Nanobody CDR3 substitutions against a DUF6894 domain protein

A histidine in a surface loop is the most distinctive feature of this site. It lies between a hydrophobic strand surface and a run of acidic and polar loop residues, so a binder here has to satisfy both kinds of neighbor. The target is a DUF6894 domain-containing protein from Tardiphaga sp., and the binder is a nanobody. Every structure and binding outcome below was calculated; none was measured in the lab.

Target: MRPRLINRWQEMHGSSRHQSHFSFRVFIDGEQLHESEALAFDDLEEVWQEGAMTSAELIRSMYGKIESDLDWRLDVSDASGAVIYQFTFQAKRL
Starting nanobody: QVQLVESGGGSVQAGGSLRLSCVASGDISSDAVMGWFRQAPGKEREGVAALSRGDGSTYYADSVKGRFTVSLDNAKNTVYLQMNSLKPEDTALYYCAAVNDGRVQGLHPLLYKYWGQGTQVTVSA

Folding the sequences together gives this model.
């Protein structure tokens, strides 16, 4: 068994290792697409990295497909529904 | 709005074949991207295959390349998944999904707005 976090801290005091749940929503020109199921994370840095990585993957997949202006947004919400992080991409012809 | 109805699931022995169908109705765009996802018990939903109506682009998960083929019958607003050389690990609930904006293509579930209720595929050893 290989723990992802500091396992010895948990053994020493039964220390709580809290996972919190977050959901992800993608918007294209203000229209919401799919909202993810609530996903469990160990801490907010993991949530941030997942949001950034997912955003990069989605934007990269659109290579050669952006034929008009685009306003793309990823919202990350906590269990209460409050948006805590946003990742945006805009393509605009000026 | 768009409604998606899957069919064609069932039980088959390893090495067999199944063909899934997904009929779209409602305001489905001629530029829509339509796809197949699957979820096995205790696992996350994963993309299997997708097809853009607008430009004909197709996408496949590495685990199904060469075995599965996605195709479209525009006249019937139906997307198909031909599944050949089935393996026990293909056992899952298979969902059809769609999005009306062809600027956003791929196998990530967050790219899709409309979802069917799923059809079960079970592959015995």
């Amino acid at each position: 068994m290989r723990p992802r976090l500091i396992n010895r801290w948990q053994e020493m005091h039964g220390s709580s290792r809290h996972q919190s749940h977050f959901s992800f929503r993608v918007f294209i020109d203000g229209e919401q697409l799919h909202e993810s199921e609530a996903l469990a994370f160990d801490d907010l840095e993991e949530v941030w990295q997942e949001g950034a990585m997912t955003s990069a993957e989605l934007i990269r997949s659109m290579y050669g497909k952006i034929e008009s202006d685009l306003d793309w947004r990823l919202d990350v919400s906590d269990a209460s529904g409050a948006v805590i992080y946003q990742f945006t991409f805009q393509a605009k012809r000026l | 709005q768009v409604q998606l109805v899957e069919s064609g699931g069932g039980s088959v022995q390893a090495g067999g074949s199944l063909r899934l169908s997904c009929v779209a109705s409602g305001d489905i765009s001629s530029d829509a991207v339509m796809g197949w996802f699957r979820q096995a018990p205790g696992k996350e939903r994963e993309g299997v295959a997708a097809l853009s109506r607008g430009d004909g682009s197709t996408y496949y998960a590495d685990s199904v390349k060469g075995r599965f083929t996605v195709s479209l019958d525009n006249a019937k607003n139906t997307v198909y998944l031909q599944m050949n050389s089935l393996k026990p690990e293909d056992t899952a609930l298979y969902y059809c999904a769609a999005v009306n904006d062809g600027r956003v293509q791929g196998l990530h579930p967050l790219l899709y707005k409309y979802w069917g209720q799923g059809t079960q595929v079970t592959v015995s050893a």

Numbering is sequential along each chain. The histidine is target H34. In the starting model, the nanobody reaches the site mostly through CDR3. Binder L110 packs on target F24, V26, H34 and S36, while L111 and H108 pack on L58. Binder R103 forms a salt bridge with D29, and K113 forms one with E31. Each design below is compared with the current lead, which at first is this starting nanobody.

1. The first design carries D101N/L110E, both in CDR3. It is predicted to destabilize the complex strongly, so the starting nanobody stays the current lead. D101 only grazes target I28, whereas L110 sits against F24, V26, H34 and S36. The model gives no dependable placement for either new residue. A likely reason is that glutamate brings a negative charge to a surface that suited a nonpolar leucine, though the two substitutions were not separated.

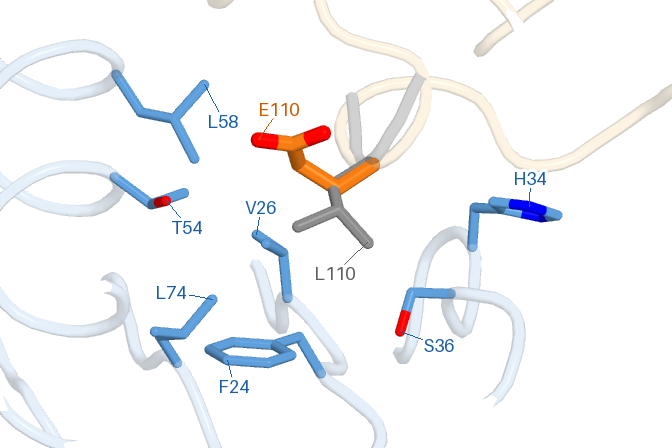
L110E in orange over the original leucine in gray, laid onto the earlier design's pose, with target residues including F24, V26, H34 and L58 in blue. Throughout, dashed lines are the polar contacts of just the one model drawn; the text follows the consensus of the predictions, so the two can differ.

2. Next comes D101T/R103L. This pair is predicted to destabilize the complex, a plain loss rather than an extreme one, and the lead is unchanged. R103 had a salt bridge with target D29, a side-chain hydrogen bond to the backbone of D69, and packing on L70. None of these can be read with confidence afterwards. Leucine is uncharged and cannot pair with D29, which probably matters, although D101T changed too.

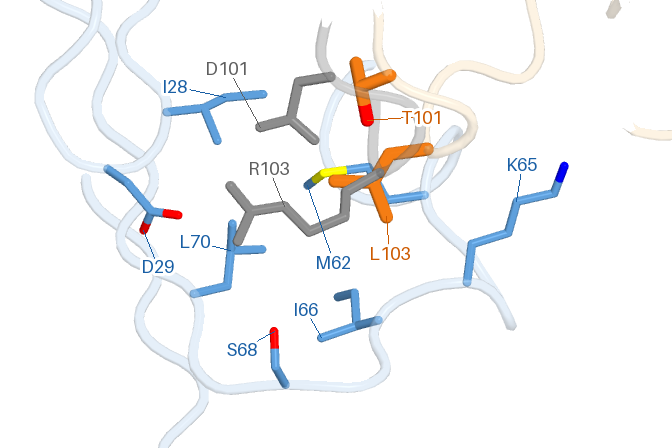
R103L and D101T, with target residues including I28, D29, S68 and L70.

3. Q105R/L107I changes two CDR3 residues with little contact: Q105 lightly touches target S61 and K65, and L107 has no lasting contact. The design is predicted to stabilize the complex and becomes the current lead. Residue 105 now shares a backbone-to-backbone hydrogen bond with M62, I107 grazes M62, and L111 gains packing there, while framework W115 loses its hydrogen bond to H34. The extra nonpolar contact around M62 may help; what the arginine side chain itself adds is not visible in the contacts.

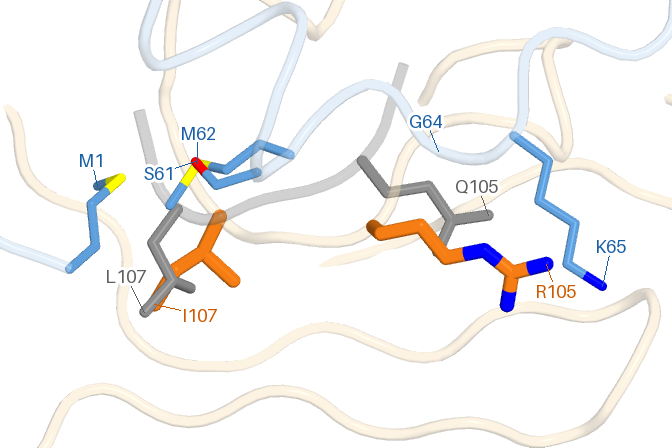
Q105R and L107I, with target residues including S61, M62, G64 and K65.

4. G106I/L110F is tested on that new lead. It is predicted to destabilize the complex severely, and it is not carried forward. G106 only brushes target M62, while L110 now packs on F24, V26, S36 and L58. Neither replacement has a trustworthy modelled position. Phenylalanine is as nonpolar as the site could ask, so added bulk is the likelier problem, but it could come from either residue.

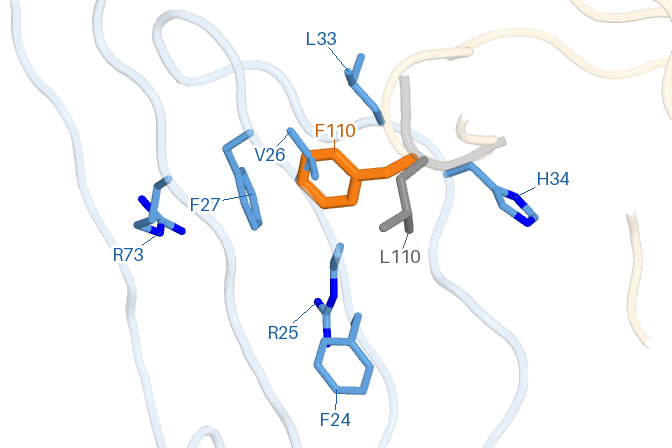
L110F laid onto the earlier design's pose, with target residues including F24, V26, L33 and H34.

5. V99N/V104L/I107L is a triple substitution in CDR3. The prediction is a strongly destabilized complex, leaving the lead in place. The whole pose shifts: N99 still only skims target L33, L104 moves from Y63 to L33, and L107 loses its light touch on M62. Elsewhere, the Q39 hydrogen bond to E37, the L111 packing on M62 and the Y112 backbone hydrogen bond with H34 all disappear. Leucine is larger than valine, which may have disturbed the fit at 104, but any of the three could have started the shift.

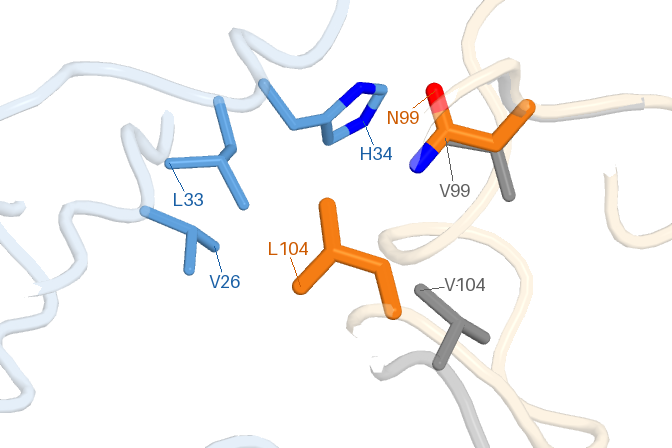
V104L and V99N, with the old binder laid onto the new pose and target residues V26, L33 and H34.

6. With V104D/P109N/L111V, the complex is again predicted to be heavily destabilized, and the lead stands. In the lead, V104 packs on target Y63, P109 lightly meets H34, and L111 packs on L58, M62 and W72. No replacement contact is clear enough to interpret. Aspartate puts a charge where a nonpolar side chain had met an aromatic ring, a plausible cause that the other two substitutions keep from being certain.

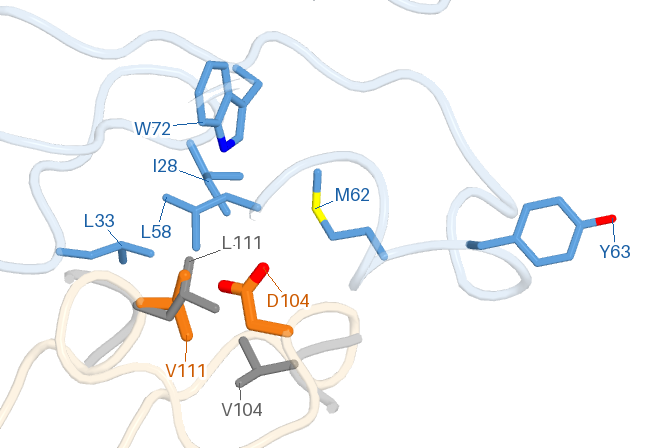
L111V and V104D, with target residues including L58, M62, Y63 and W72.

7. R103I/R105T/I107F removes two arginines and enlarges residue 107. The outcome is predicted to be strong destabilization, with no change of lead. Here R103 pairs with target D29 and packs on Y63, R105 holds its backbone hydrogen bond with M62, and I107 sits near M62. The new arrangement is too uncertain to describe. Isoleucine cannot replace the charge facing D29, which is the simplest partial explanation.

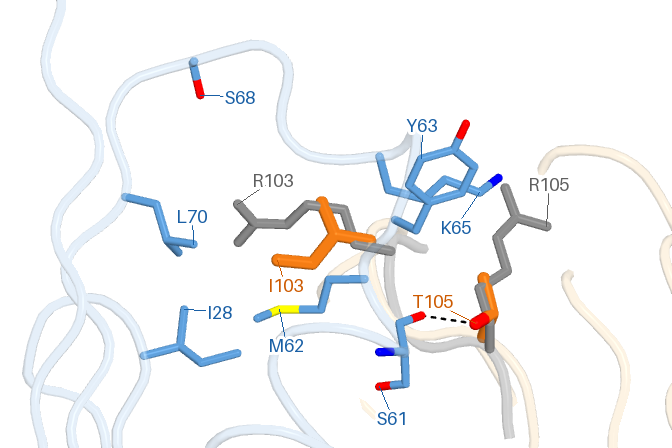
R103I and R105T, with target residues including I28, M62, Y63 and S68.

8. L110M/L111I swaps two nonpolar residues for two others. Even so, it is predicted to destabilize the complex greatly, and the lead is retained. M110 keeps target V26 and L58 but loses F24 and S36; I111 keeps M62 and gains L33 but loses L58 and W72. K113 gains a side-chain hydrogen bond to the backbone of Q32, while the Q39–E37 and Y112–H34 hydrogen bonds vanish. Since polarity barely changes, side-chain shape is the likelier issue.

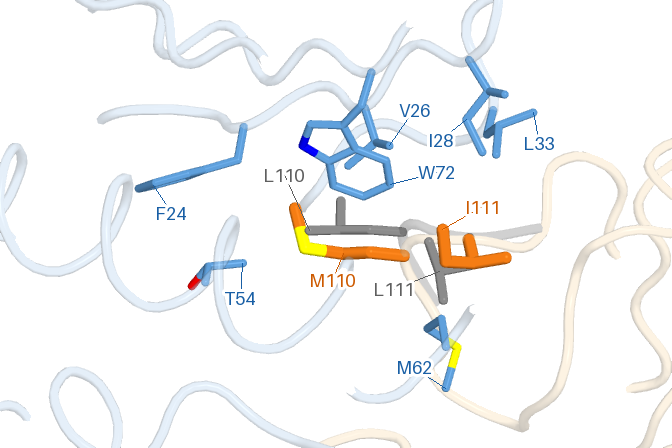
L110M and L111I, with target residues including F24, V26, L33 and W72.

9. D101L/P109L/L110F adds nonpolar bulk at three positions. This one is predicted to destabilize the complex, plainly but less drastically than the last, so the lead remains. Contacts actually increase: L101 packs on target I28, L109 on H34, and F110 on F24, V26, H34, S36, T54 and L58, while R103 adds L70. Against that, Q39 loses E37 and Y112 loses its backbone bond with H34. Those lost polar contacts may outweigh the greater packing.

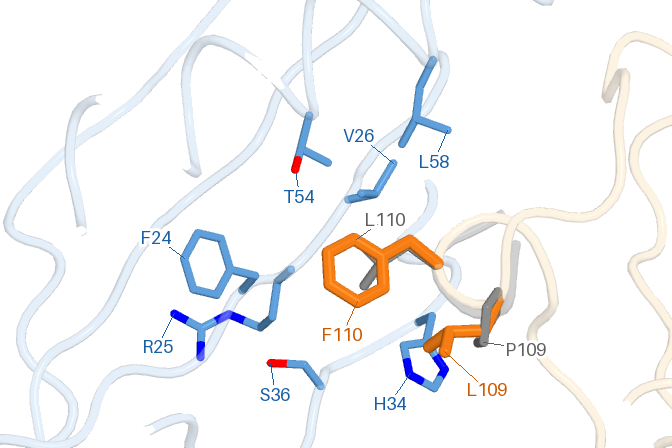
L110F and P109L, with target residues including F24, V26, H34 and L58.

10. R103N/I107L/L110F follows. A large predicted destabilization results, and nothing is carried forward. The residues replaced had supplied the salt bridge with target D29 and packing on Y63 (R103), a slight touch on M62 (I107), and packing on F24, V26, S36 and L58 (L110). Their successors have no reliable modelled contacts. Asparagine is polar but uncharged, so it cannot restore the pairing with D29; that is probably part of the loss.

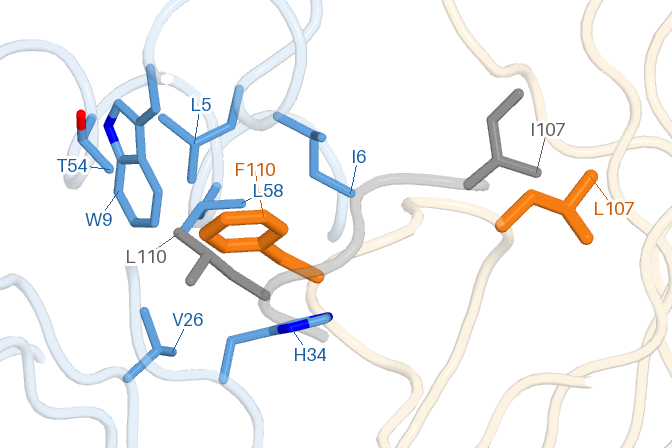
L110F and I107L, with target residues including W9, V26, H34 and L58.

11. In L110V/Y112F, both substitutions look conservative. The complex is nevertheless predicted to be strongly destabilized, and the lead holds. L110 covers target F24, V26, S36 and L58; Y112 contributes a backbone-to-backbone hydrogen bond with H34. Neither interaction is seen reliably afterwards. Valine is smaller than leucine and may fill the space less well, while the listed contacts give no clear reason for phenylalanine to fail at 112.

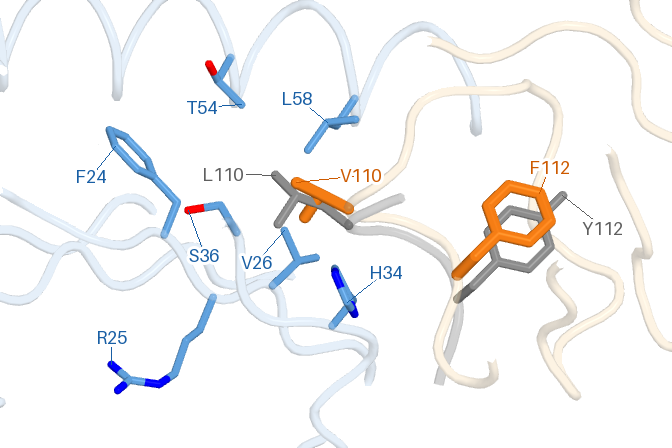
L110V and Y112F, with target residues including F24, V26, H34 and L58.

12. G106P/L110F tries another residue at 106 alongside phenylalanine at 110. It is predicted to destabilize the complex by a wide margin, and the current lead persists. G106 has only a faint contact with target M62, whereas L110 has its broad nonpolar packing on F24, V26 and L58, plus S36. The modelled pose is too unsure to show what replaces them. Extra size is again a reasonable suspicion, without saying which residue is responsible.

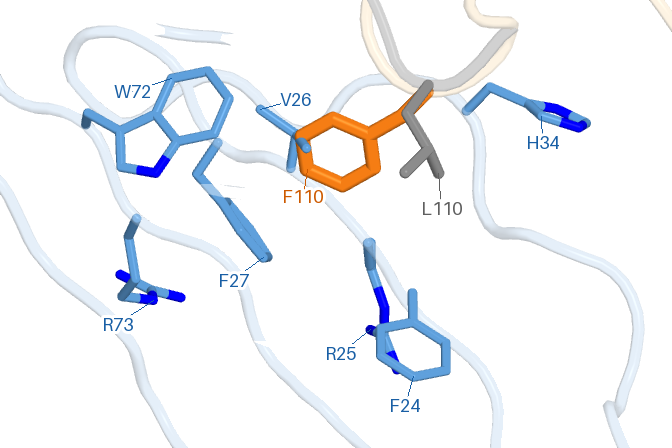
L110F laid onto the earlier design's pose, with target residues including F24, V26, H34 and W72.

13. V104A/L111P/Y112S alters three contact residues together. The prediction is severe destabilization, and the lead is kept. V104 had packed on target Y63, L111 on L58, M62 and W72, and Y112 had its backbone hydrogen bond with H34. No dependable contacts are modelled for the new trio. Alanine and proline offer less nonpolar surface than valine and leucine, a probable contribution, but the effects cannot be divided.

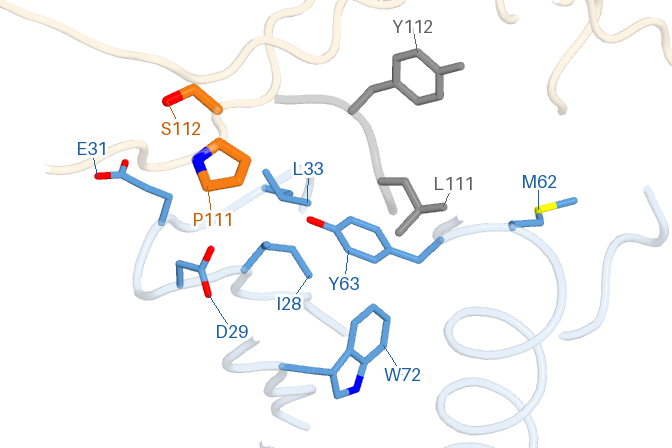
L111P and Y112S laid onto the earlier design's pose, with target residues including E31, L33, M62 and W72.

14. D55N/G102P/V104M reaches into CDR2 as well as CDR3. It is predicted to stabilize the complex and takes over as the current lead. Residues 55 and 102 have no lasting target contact before or after, and M104 still packs on target Y63. Meanwhile L111 adds packing on V26, and the K113 side chain gains a hydrogen bond to the backbone of Q32. Methionine's longer nonpolar side chain may suit Y63, but the contacts do not show what D55N or G102P contributes.

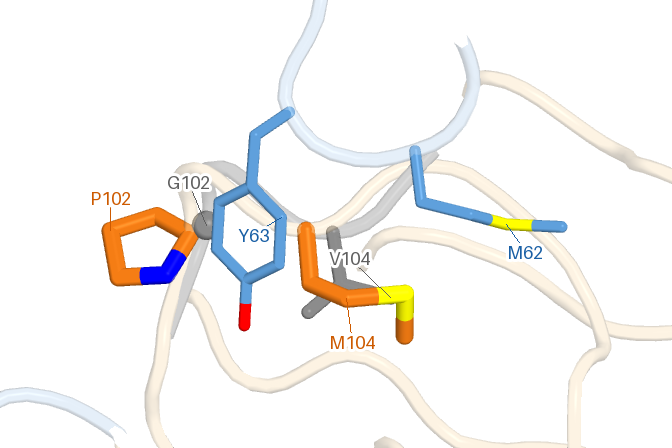
V104M and G102P, with target residues M62 and Y63.

15. D101I/I107Y/K113R is built on the updated lead. It is predicted to destabilize the complex strongly and is dropped. D101 lightly touches target I28 and Y63, and I107 touches M62; K113 packs on E31 and L33, forms a salt bridge with E31, and bonds to the backbone of Q32. The new contacts cannot be trusted. Arginine keeps the positive charge, so charge loss at 113 is no explanation, and the contacts leave the cause open.

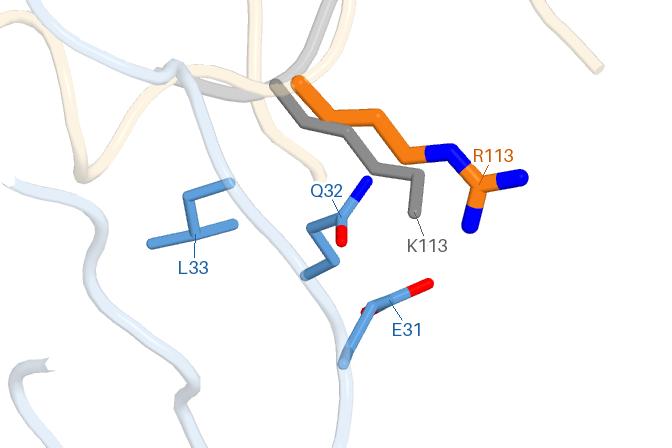
K113R laid onto the earlier design's pose, with target residues E31, Q32 and L33.

16. D101Y/M104L comes next. The complex is predicted to be much destabilized, so the lead does not move. Y101 gains packing on target I28 and a hydrogen bond to D29, R103 gains one to S68, and L110 picks up H34. But L104 has no lasting contact where M104 had packed on Y63; R105 loses its backbone bond with M62, L110 loses F24, and L111 loses V26. The new polar contacts probably do not repay the lost nonpolar packing.

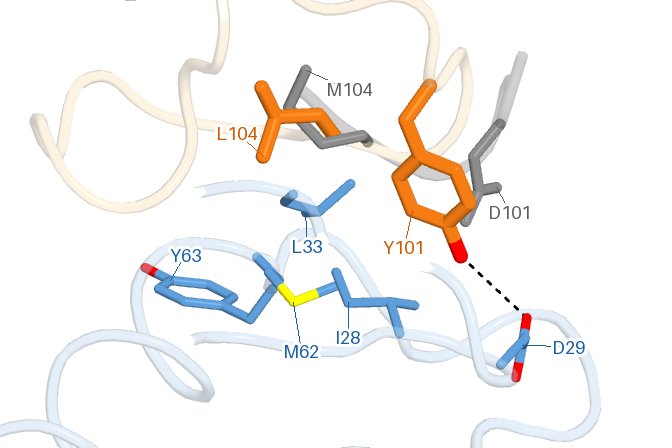
D101Y and M104L, with target residues including I28, D29, M62 and Y63.

17. R105A/P109F/K113T touches three separate parts of the CDR3 contact. Strong destabilization is predicted, and the lead is not replaced. R105 supplies the backbone hydrogen bond with target M62, P109 grazes H34, and K113 holds E31, L33 and the Q32 backbone. None of the new residues has a confident placement. Threonine has no charge to pair with E31, which likely hurts, though the other two may also contribute.

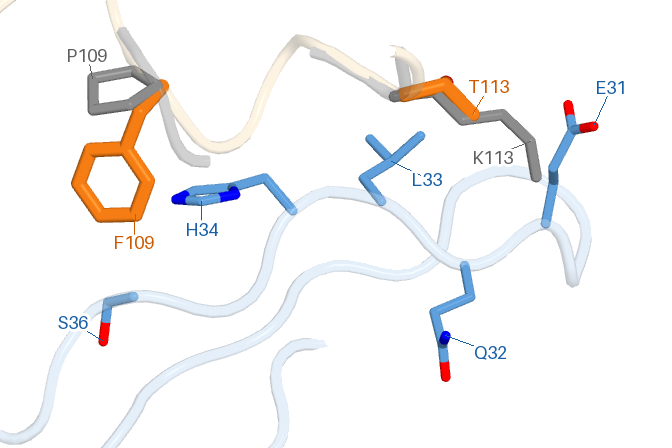
K113T and P109F laid onto the earlier design's pose, with target residues including E31, L33, H34 and S36.

The overall best is therefore the D55N/G102P/V104M design, which also carries the earlier Q105R/L107I. Relative to the starting nanobody, it is predicted to stabilize the complex by a large margin, with moderate confidence in the modelled interface.

Final nanobody: QVQLVESGGGSVQAGGSLRLSCVASGDISSDAVMGWFRQAPGKEREGVAALSRGNGSTYYADSVKGRFTVSLDNAKNTVYLQMNSLKPEDTALYYCAAVNDPRMRGIHPLLYKYWGQGTQVTVSA

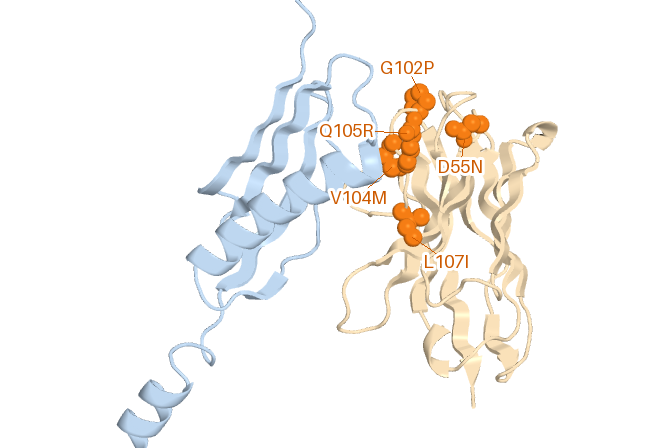
The whole final complex, with the target in pale blue, the binder in pale orange, and side chains that differ from the start as orange spheres.

What does this target want from a binder? The predictions favor a nonpolar center with positive charge on either side. At the center, leucine at binder 110 and 111 covers target F24, V26, L58, M62, Y63 and W72. Glutamate, phenylalanine, methionine and valine at 110 all appear in weaker designs, as do valine, isoleucine and proline at 111. Every one of those came with other substitutions, so the preference for leucine is consistent but not isolated.

At 104, facing Y63, the predictions favor a flexible nonpolar side chain: methionine is in the best design and valine served before it, while leucine, alanine and aspartate appear only in losing ones. On the charged sides, arginine at 103 suits D29 and lysine at 113 suits E31. Uncharged replacements at either position accompany losses, and so does arginine at 113, so charge alone may not be enough there.

Residues 105 and 112 mainly offer backbone hydrogen bonds, to M62 and H34, so their side-chain preferences are harder to explain. It seems prudent to keep R105, I107 and Y112, and to leave D101, G106 and P109 alone, since every design changing those last three lost ground, always with other substitutions present. Avoid placing negative charge against the nonpolar center, and do not count added contacts as a gain if hydrogen bonds around H34 and E37 disappear. One untested weak spot remains: binder E44 packs on L39 but sits near E37, which has the same charge.